Client: My target is D,D-heptose 1,7-bisphosphate phosphatase from Actinomycetes, and my binder is a nanobody.

Target sequence: MDTARDVHGGDTASEPSTRMTEGLPGLAFDLVLLDRDGVLNRDLARGVRHQSDWEWLPEAREAVRMLSESGTRMMVVTNQANIGRGLLARAELNAIHRRMIDGLRPVRFSLDDVFACPHTPDDGCLCRKPRPGMILAALKRAQVRPDRTLLIGDQESDIAAAQAAGCWAIHVRSGKGDPPEDARAGHLGSACDLLSVVRSLHGSDRPGTARPNQG

Starting design: QVQLQESGGGLVQPGGSLRLSCAASGFTSNDWLLYWVRQAPGEGREWVSVIDLEDGSTYYADSVKGRFTIARDNVKNTLYLLMDSLKSDDTAVYYCAALNLGGAAVLFRIHWGQGTQVTVSS

Backbone model:
Amino acid sequence: MDTARDVHGGDTASEPSTRMTEGLPGLAFDLVLLDRDGVLNRDLARGVRHQSDWEWLPEAREAVRMLSESGTRMMVVTNQANIGRGLLARAELNAIHRRMIDGLRPVRFSLDDVFACPHTPDDGCLCRKPRPGMILAALKRAQVRPDRTLLIGDQESDIAAAQAAGCWAIHVRSGKGDPPEDARAGHLGSACDLLSVVRSLHGSDRPGTARPNQG
Amino acid sequence: QVQLQESGGGLVQPGGSLRLSCAASGFTSNDWLLYWVRQAPGEGREWVSVIDLEDGSTYYADSVKGRFTIARDNVKNTLYLLMDSLKSDDTAVYYCAALNLGGAAVLFRIHWGQGTQVTVSS
Repeated sequence: MDTARDVHGGDTASEPSTRMTEGLPGLAFDLVLLDRDGVLNRDLARGVRHQSDWEWLPEAREAVRMLSESGTRMMVVTNQANIGRGLLARAELNAIHRRMIDGLRPVRFSLDDVFACPHTPDDGCLCRKPRPGMILAALKRAQVRPDRTLLIGDQESDIAAAQAAGCWAIHVRSGKGDPPEDARAGHLGSACDLLSVVRSLHGSDRPGTARPNQG
Repeated sequence: QVQLQESGGGLVQPGGSLRLSCAASGFTSNDWLLYWVRQAPGEGREWVSVIDLEDGSTYYADSVKGRFTIARDNVKNTLYLLMDSLKSDDTAVYYCAALNLGGAAVLFRIHWGQGTQVTVSS
């Protein structure tokens, strides 16, 4: 298991973790990338296919508000294979995302902050997580370095996508997936939900000098 | 108008090396990722490597890291995949692809080449 290499600041990226501790040691982020389903909204077995399916997870909006108040940029990166399957129209996805954006007011968030992969797993695209394409697009738009970027997601594929792009990652248990059992470069651990992660970020007052890909 | 055409595939022994080429033209901006994807018999497509046209940053899948190198010659408009230390697991059709990062409406529009076969066999 080789990563895009290496090293040297704090030891946090090389240390295995199954639970978040209070505060993140020595890390600061210019960009937070949020998975949608299982992080912001309740994940559904058939997916969110109509705006009426949207249900906020508890305290997700408060978590986003806290990030916004700290001056942290946020973007959403989401796999939406129901588009490629013909089960969700792009216009309806836009309607779902407008409902999401409306629910985040007064936090300023727009459709340009949302990256959605429309492809099925069989399409071979670069953008569907665990591949890094949506993350790379977000980094380019935000003009932020990978080692100053945190991805928060609910599945192993989220952690793997962040690793492939050289970003830090935290798993949340509010969705479908379990955290990966093995240590990955840049995997900082697991938390109950988005608010727990954000509280850990605000509980740490240490400047970040560590890199996600430390040996 | 993006045009992608691969070449350079072939038969090679384990441990050998091969260079794939992709003639890659028609880009009107630097807001593109160029990448290689492979598909082994009976399997789905697997990303291999990507290069950002704007700043030349490169990224690799764990399965090829340290063995494969992606590079671009801007003068020739050619994307390369330099493959060293080849294993039987690397046998696949290799596709060159381009992903446009510009504009929200077409953010993940993908352009595909035709593919070139690489076979690693003794």

How does it sit?

Consultant: The structures and binding effects are all model predictions, with no assay behind them. Numbering is sequential along each chain, not an antibody scheme.

The binder's L33, Y35, W47, V50 and L99 surround target L126. In CDR2, D52 and E54 form salt bridges with target K140. In CDR3, L101 lies against target A137 and K140, F108 against C127 and M134, and I110 against H119 and C125. Each round is compared with the template, the best design so far.

Client: What comes of D to F at position 31, L to K at 101 and I to T at 110?

Consultant: Predicted affinity is lower. CDR1's D31 and CDR3's L101 both touch target K140 in the template, so a lysine might be repelled there. The variant has no reliable pose, however, and no mutation can be singled out.

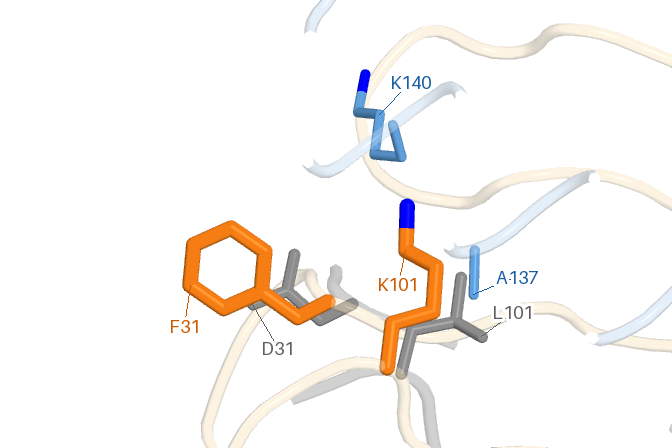
Positions 101 (L to K) and 31 (D to F) near target A137 and K140, with old side chains gray, new ones orange and target residues blue. In every panel, a dashed line is a polar contact in that particular model; the description keeps to bonds found in a majority of the models.

Client: And Y to R at position 35, in CDR1?

Consultant: That scores far below the template. The tyrosine rests on target L126, and a charge probably suits that hydrophobic spot poorly, though the arginine's placement is uncertain.

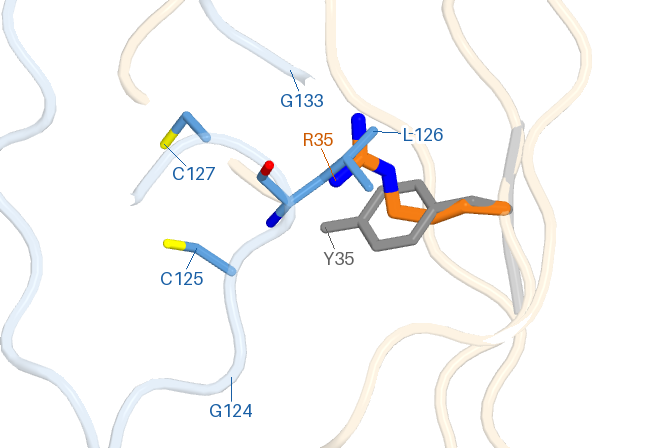
Y to R at position 35, overlaid on the earlier pose near target L126.

Client: What about L to Y at position 101, A to T at 105 and F to G at 108, all in CDR3?

Consultant: Predicted affinity increases greatly, and this becomes the template. Y101 keeps the leucine's partners. Where A105 had no stable contact, T105 hydrogen-bonds to the backbone of target L111 and V114 and touches D112 and F115. G108 trades the ring's packing for a backbone hydrogen bond to target H119.

The backbones of T105 and L107 now pair with target A116, and D55 gains a salt bridge to target K140 as D31 loses contact. The loop plausibly fits more closely, but the three mutations share the credit.

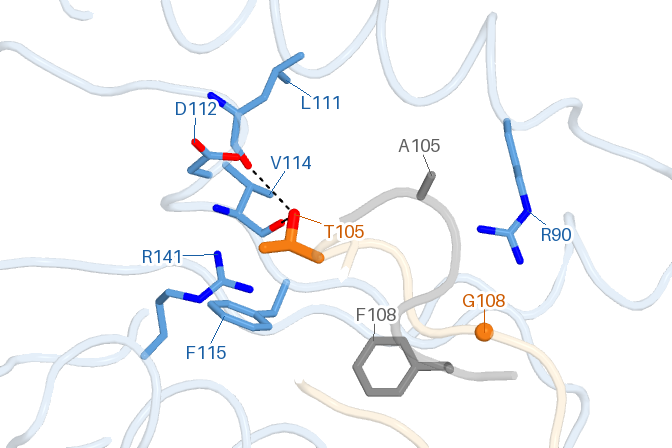
Positions 105 (A to T) and 108 (F to G), with the old binder overlaid on the new pose near target L111, D112, V114 and F115.

Client: How about L to Q at position 33, Y to M at 35 and I to Y at 110?

Consultant: This is expected to be a much weaker binder. It cannot be placed with confidence. Both replaced CDR1 residues cover target L126, so disturbing that cover is one possible cause.

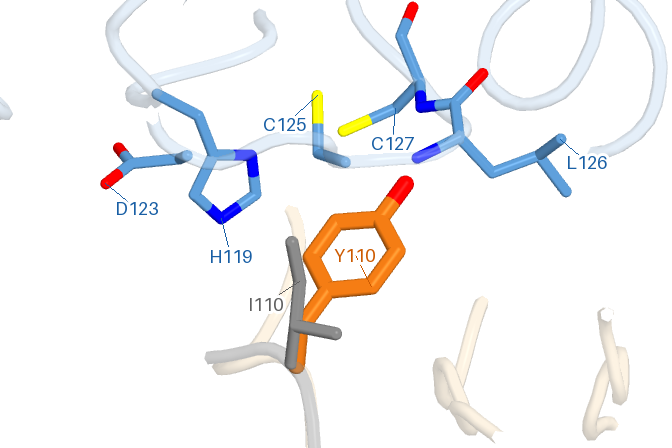
I to Y at position 110, overlaid on the earlier pose near target H119 and C125.

Client: What does Y to H at position 101 do?

Consultant: Predicted affinity decreases sharply. The tyrosine lies against target A137 and K140. A smaller, more polar ring may cover them less well, but there is no dependable pose to check.

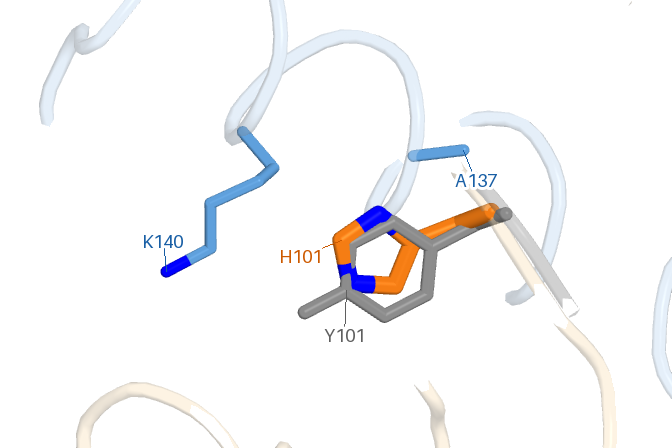
Y to H at position 101, beside target A137 and K140.

Client: And G to A at position 102, T to L at 105 and V to Q at 106?

Consultant: The variant scores far below the template. Position 102 still only grazes target R141. L105 exchanges the threonine's network for a backbone hydrogen bond to target R90, while Q106 loses the valine's hold on target R90 and A116. L107's backbone pairing also goes, suggesting a loosened CDR3.

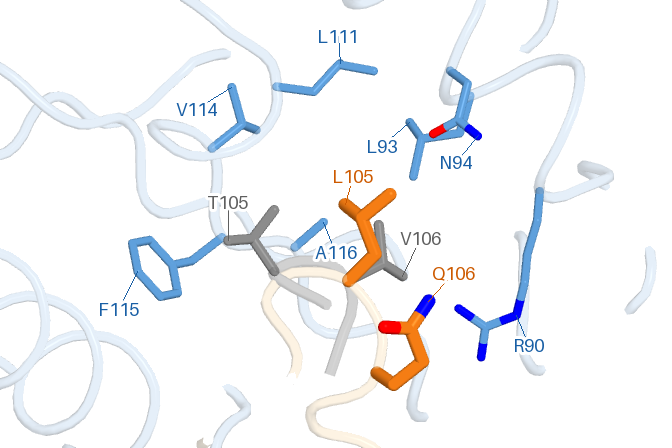
Positions 105 (T to L) and 106 (V to Q) near target R90, V114 and A116.

Client: What about G to Y at position 108?

Consultant: Predicted affinity is lower. The ring reaches target R90 and P118, but binder positions 108 and 110 both lose target H119. Glycine probably lets the backbone approach more closely.

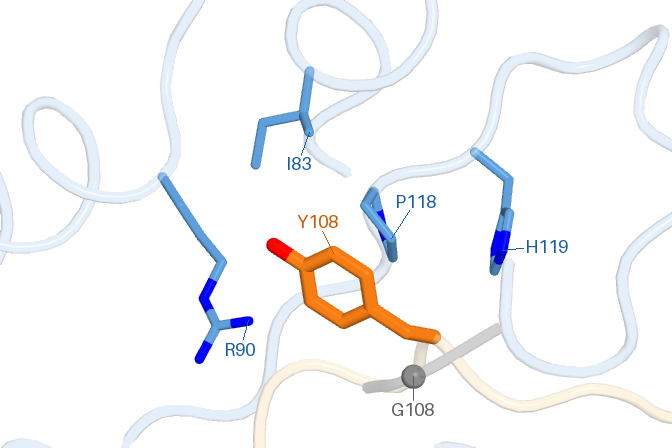
G to Y at position 108, near target R90, P118 and H119.

Client: Suppose we take D to W at position 55, T to L at 105 and I to L at 110?

Consultant: Expect a much weaker binder. No trustworthy pose emerges, but the new side chains cannot reproduce D55's salt bridge to target K140 or the hydrogen bonds of T105's hydroxyl.

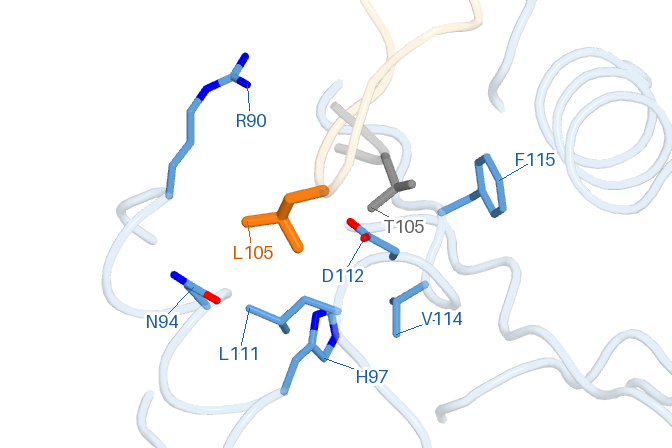
T to L at position 105, near target L111, D112 and V114.

Client: And V to M at position 50, Y to F at 59 and L to K at 107?

Consultant: Predicted affinity is far lower. In the template, CDR2's V50 touches target L126 and Y59 touches target L136 and A165, while CDR3's L107 meets target C127 and M134. Lysine may be unwelcome on that nonpolar patch, although the variant's pose is unresolved.

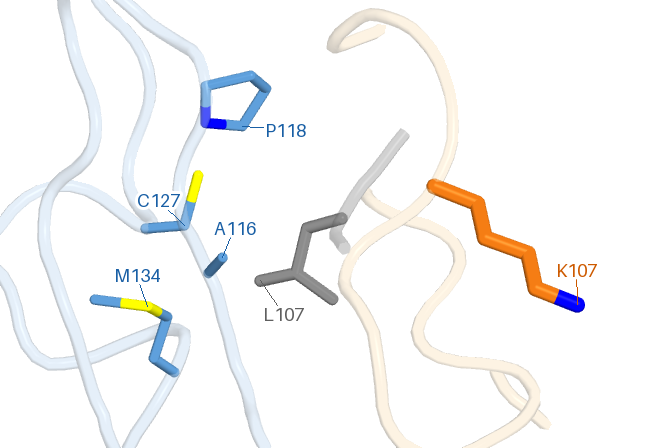
L to K at position 107, near target C127 and M134.

Client: How does D to S at position 52 fare?

Consultant: It scores below the template. Serine only brushes target K140, and the salt bridges from both D52 and E54 disappear. A new hydrogen bond from binder S57 to that lysine apparently cannot replace the charge pairing.

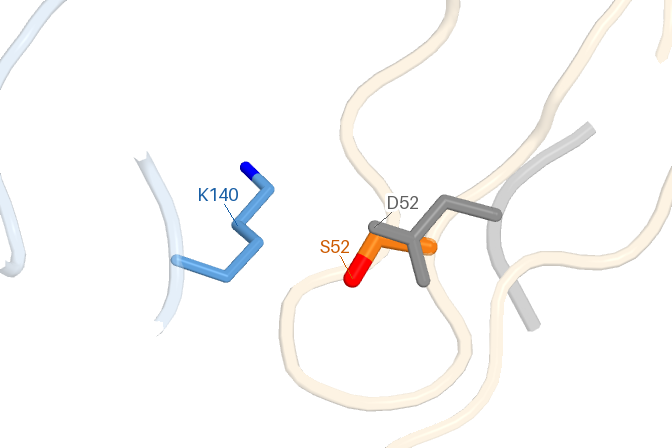
D to S at position 52, beside target K140.

Client: What of L to Y at position 33, Y to M at 35 and Y to W at 101?

Consultant: Predicted affinity decreases steeply. Y33 keeps target L126 but loses G133 and L136. M35 still touches target L126, without the tyrosine's hydrogen bond to its backbone, and W101 retains its partners. Thinner packing around CDR1 may contribute.

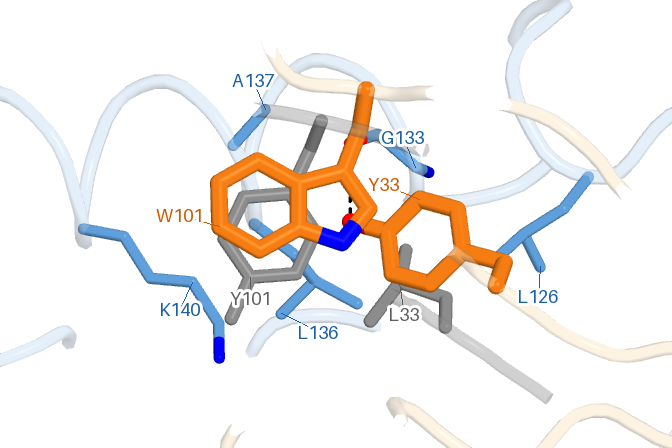
Positions 33 (L to Y) and 101 (Y to W) near target L126, L136 and K140.

Client: And L to I at position 107 alone?

Consultant: That is expected to be a far weaker binder. Backbone pairing with target A116 and contact with C127 survive, but M134 is lost, as are contacts made by binder Y35, Y59 and G103. Branching nearer the backbone seems to fit poorly here.

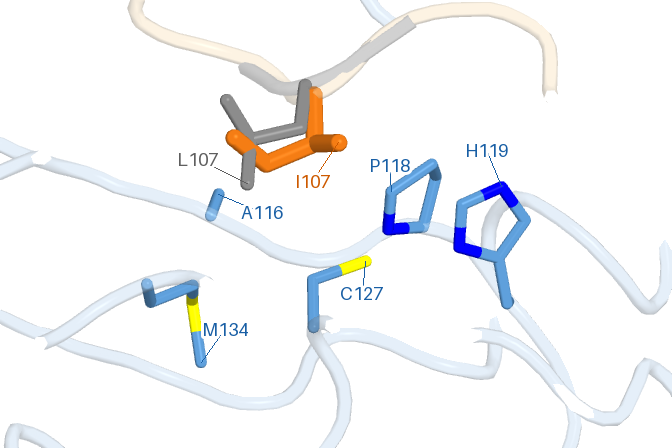
L to I at position 107, near target A116, C127 and M134.

Client: What follows from Y to A at position 35, D to T at 55 and G to R at 108?

Consultant: Predicted affinity is much lower. The replaced residues engage target L126, K140 and H119 respectively. With no credible pose, the cost cannot be divided among them.

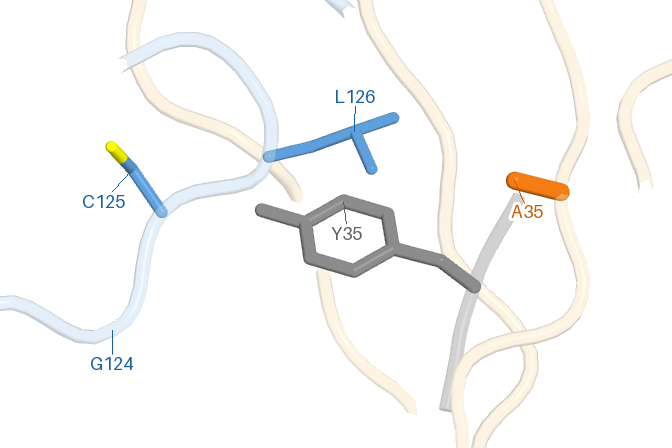
Y to A at position 35, near target C125 and L126.

Client: How about Y to F at position 35, T to S at 105 and L to I at 107?

Consultant: This round scores far below the template. F35 keeps its packing on target L126 but lacks the hydrogen bond, S105 loses the bonds to target L111 and V114, and I107 again misses target M134. Given its effect alone, the isoleucine could explain much of this.

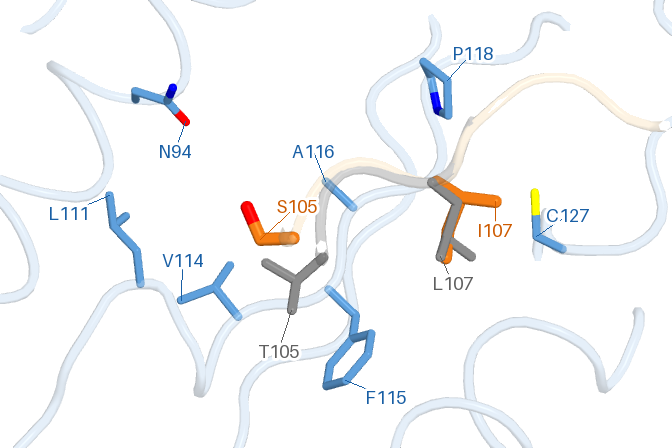
Positions 105 (T to S) and 107 (L to I) near target V114, A116 and C127.

Client: And L to F at position 33?

Consultant: Predicted affinity is higher, and F33 joins the template. It keeps target L126 and L136 and exchanges G133 for A137. A broad nonpolar ring plausibly fills the space between that loop and helix better.

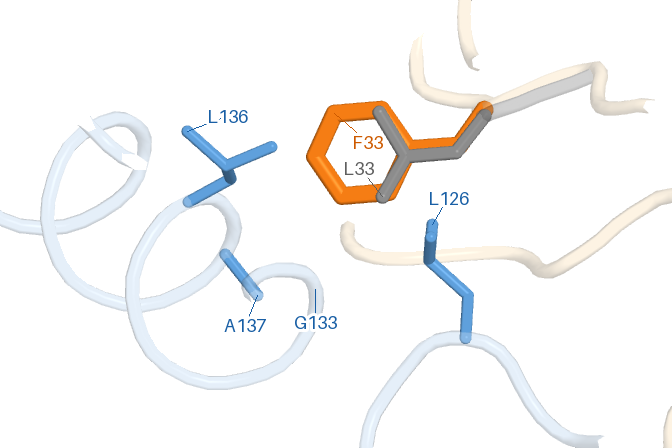
L to F at position 33, near target L126, L136 and A137.

Client: What about I to D at position 110?

Consultant: Predicted affinity increases, so this mutation is kept too. D110 stays against target C125, gives up H119 and hydrogen-bonds to the backbone of L126, while binder Y35 loses its bond there. F33 also reaches target K140. A polar partner seems to suit this stretch of backbone.

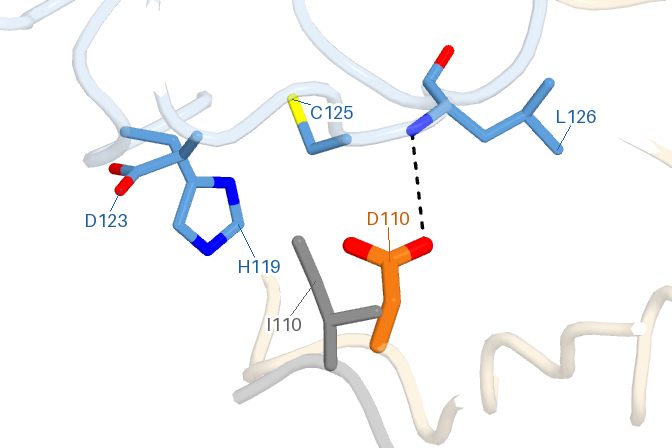
I to D at position 110, near target H119, C125 and L126.

Client: Which design is best overall?

Consultant: The one carrying F33, Y101, T105, G108 and D110. Its predicted affinity is far higher than the starting design's, and its interface is confidently modelled.

Final design: QVQLQESGGGLVQPGGSLRLSCAASGFTSNDWFLYWVRQAPGEGREWVSVIDLEDGSTYYADSVKGRFTIARDNVKNTLYLLMDSLKSDDTAVYYCAALNYGGATVLGRDHWGQGTQVTVSS

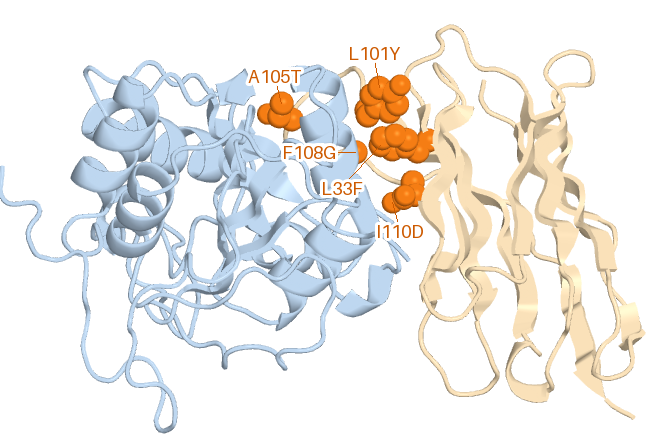
The whole final complex, with the target pale blue, the binder pale orange and side chains that differ from the start as orange spheres.

Client: So what does this target want from a binder?

Consultant: The predictions favor hydrophobic cover for target L126 and L136, including the binder's F33 and Y35. Around target K140, they favor acidic side chains at binder positions 52, 54 and 55, with Y101 alongside. They also favor a CDR3 that pairs with the backbone of target A116, using threonine at 105 for hydrogen bonds, leucine at 107 to reach target M134, glycine at 108 for a close approach and aspartate at 110 for the backbone of target L126.

Single mutations argue against arginine at 35, serine at 52, histidine at 101, isoleucine at 107 and tyrosine at 108. The preferences at 55 and 105 are less certain, because those positions change only alongside others.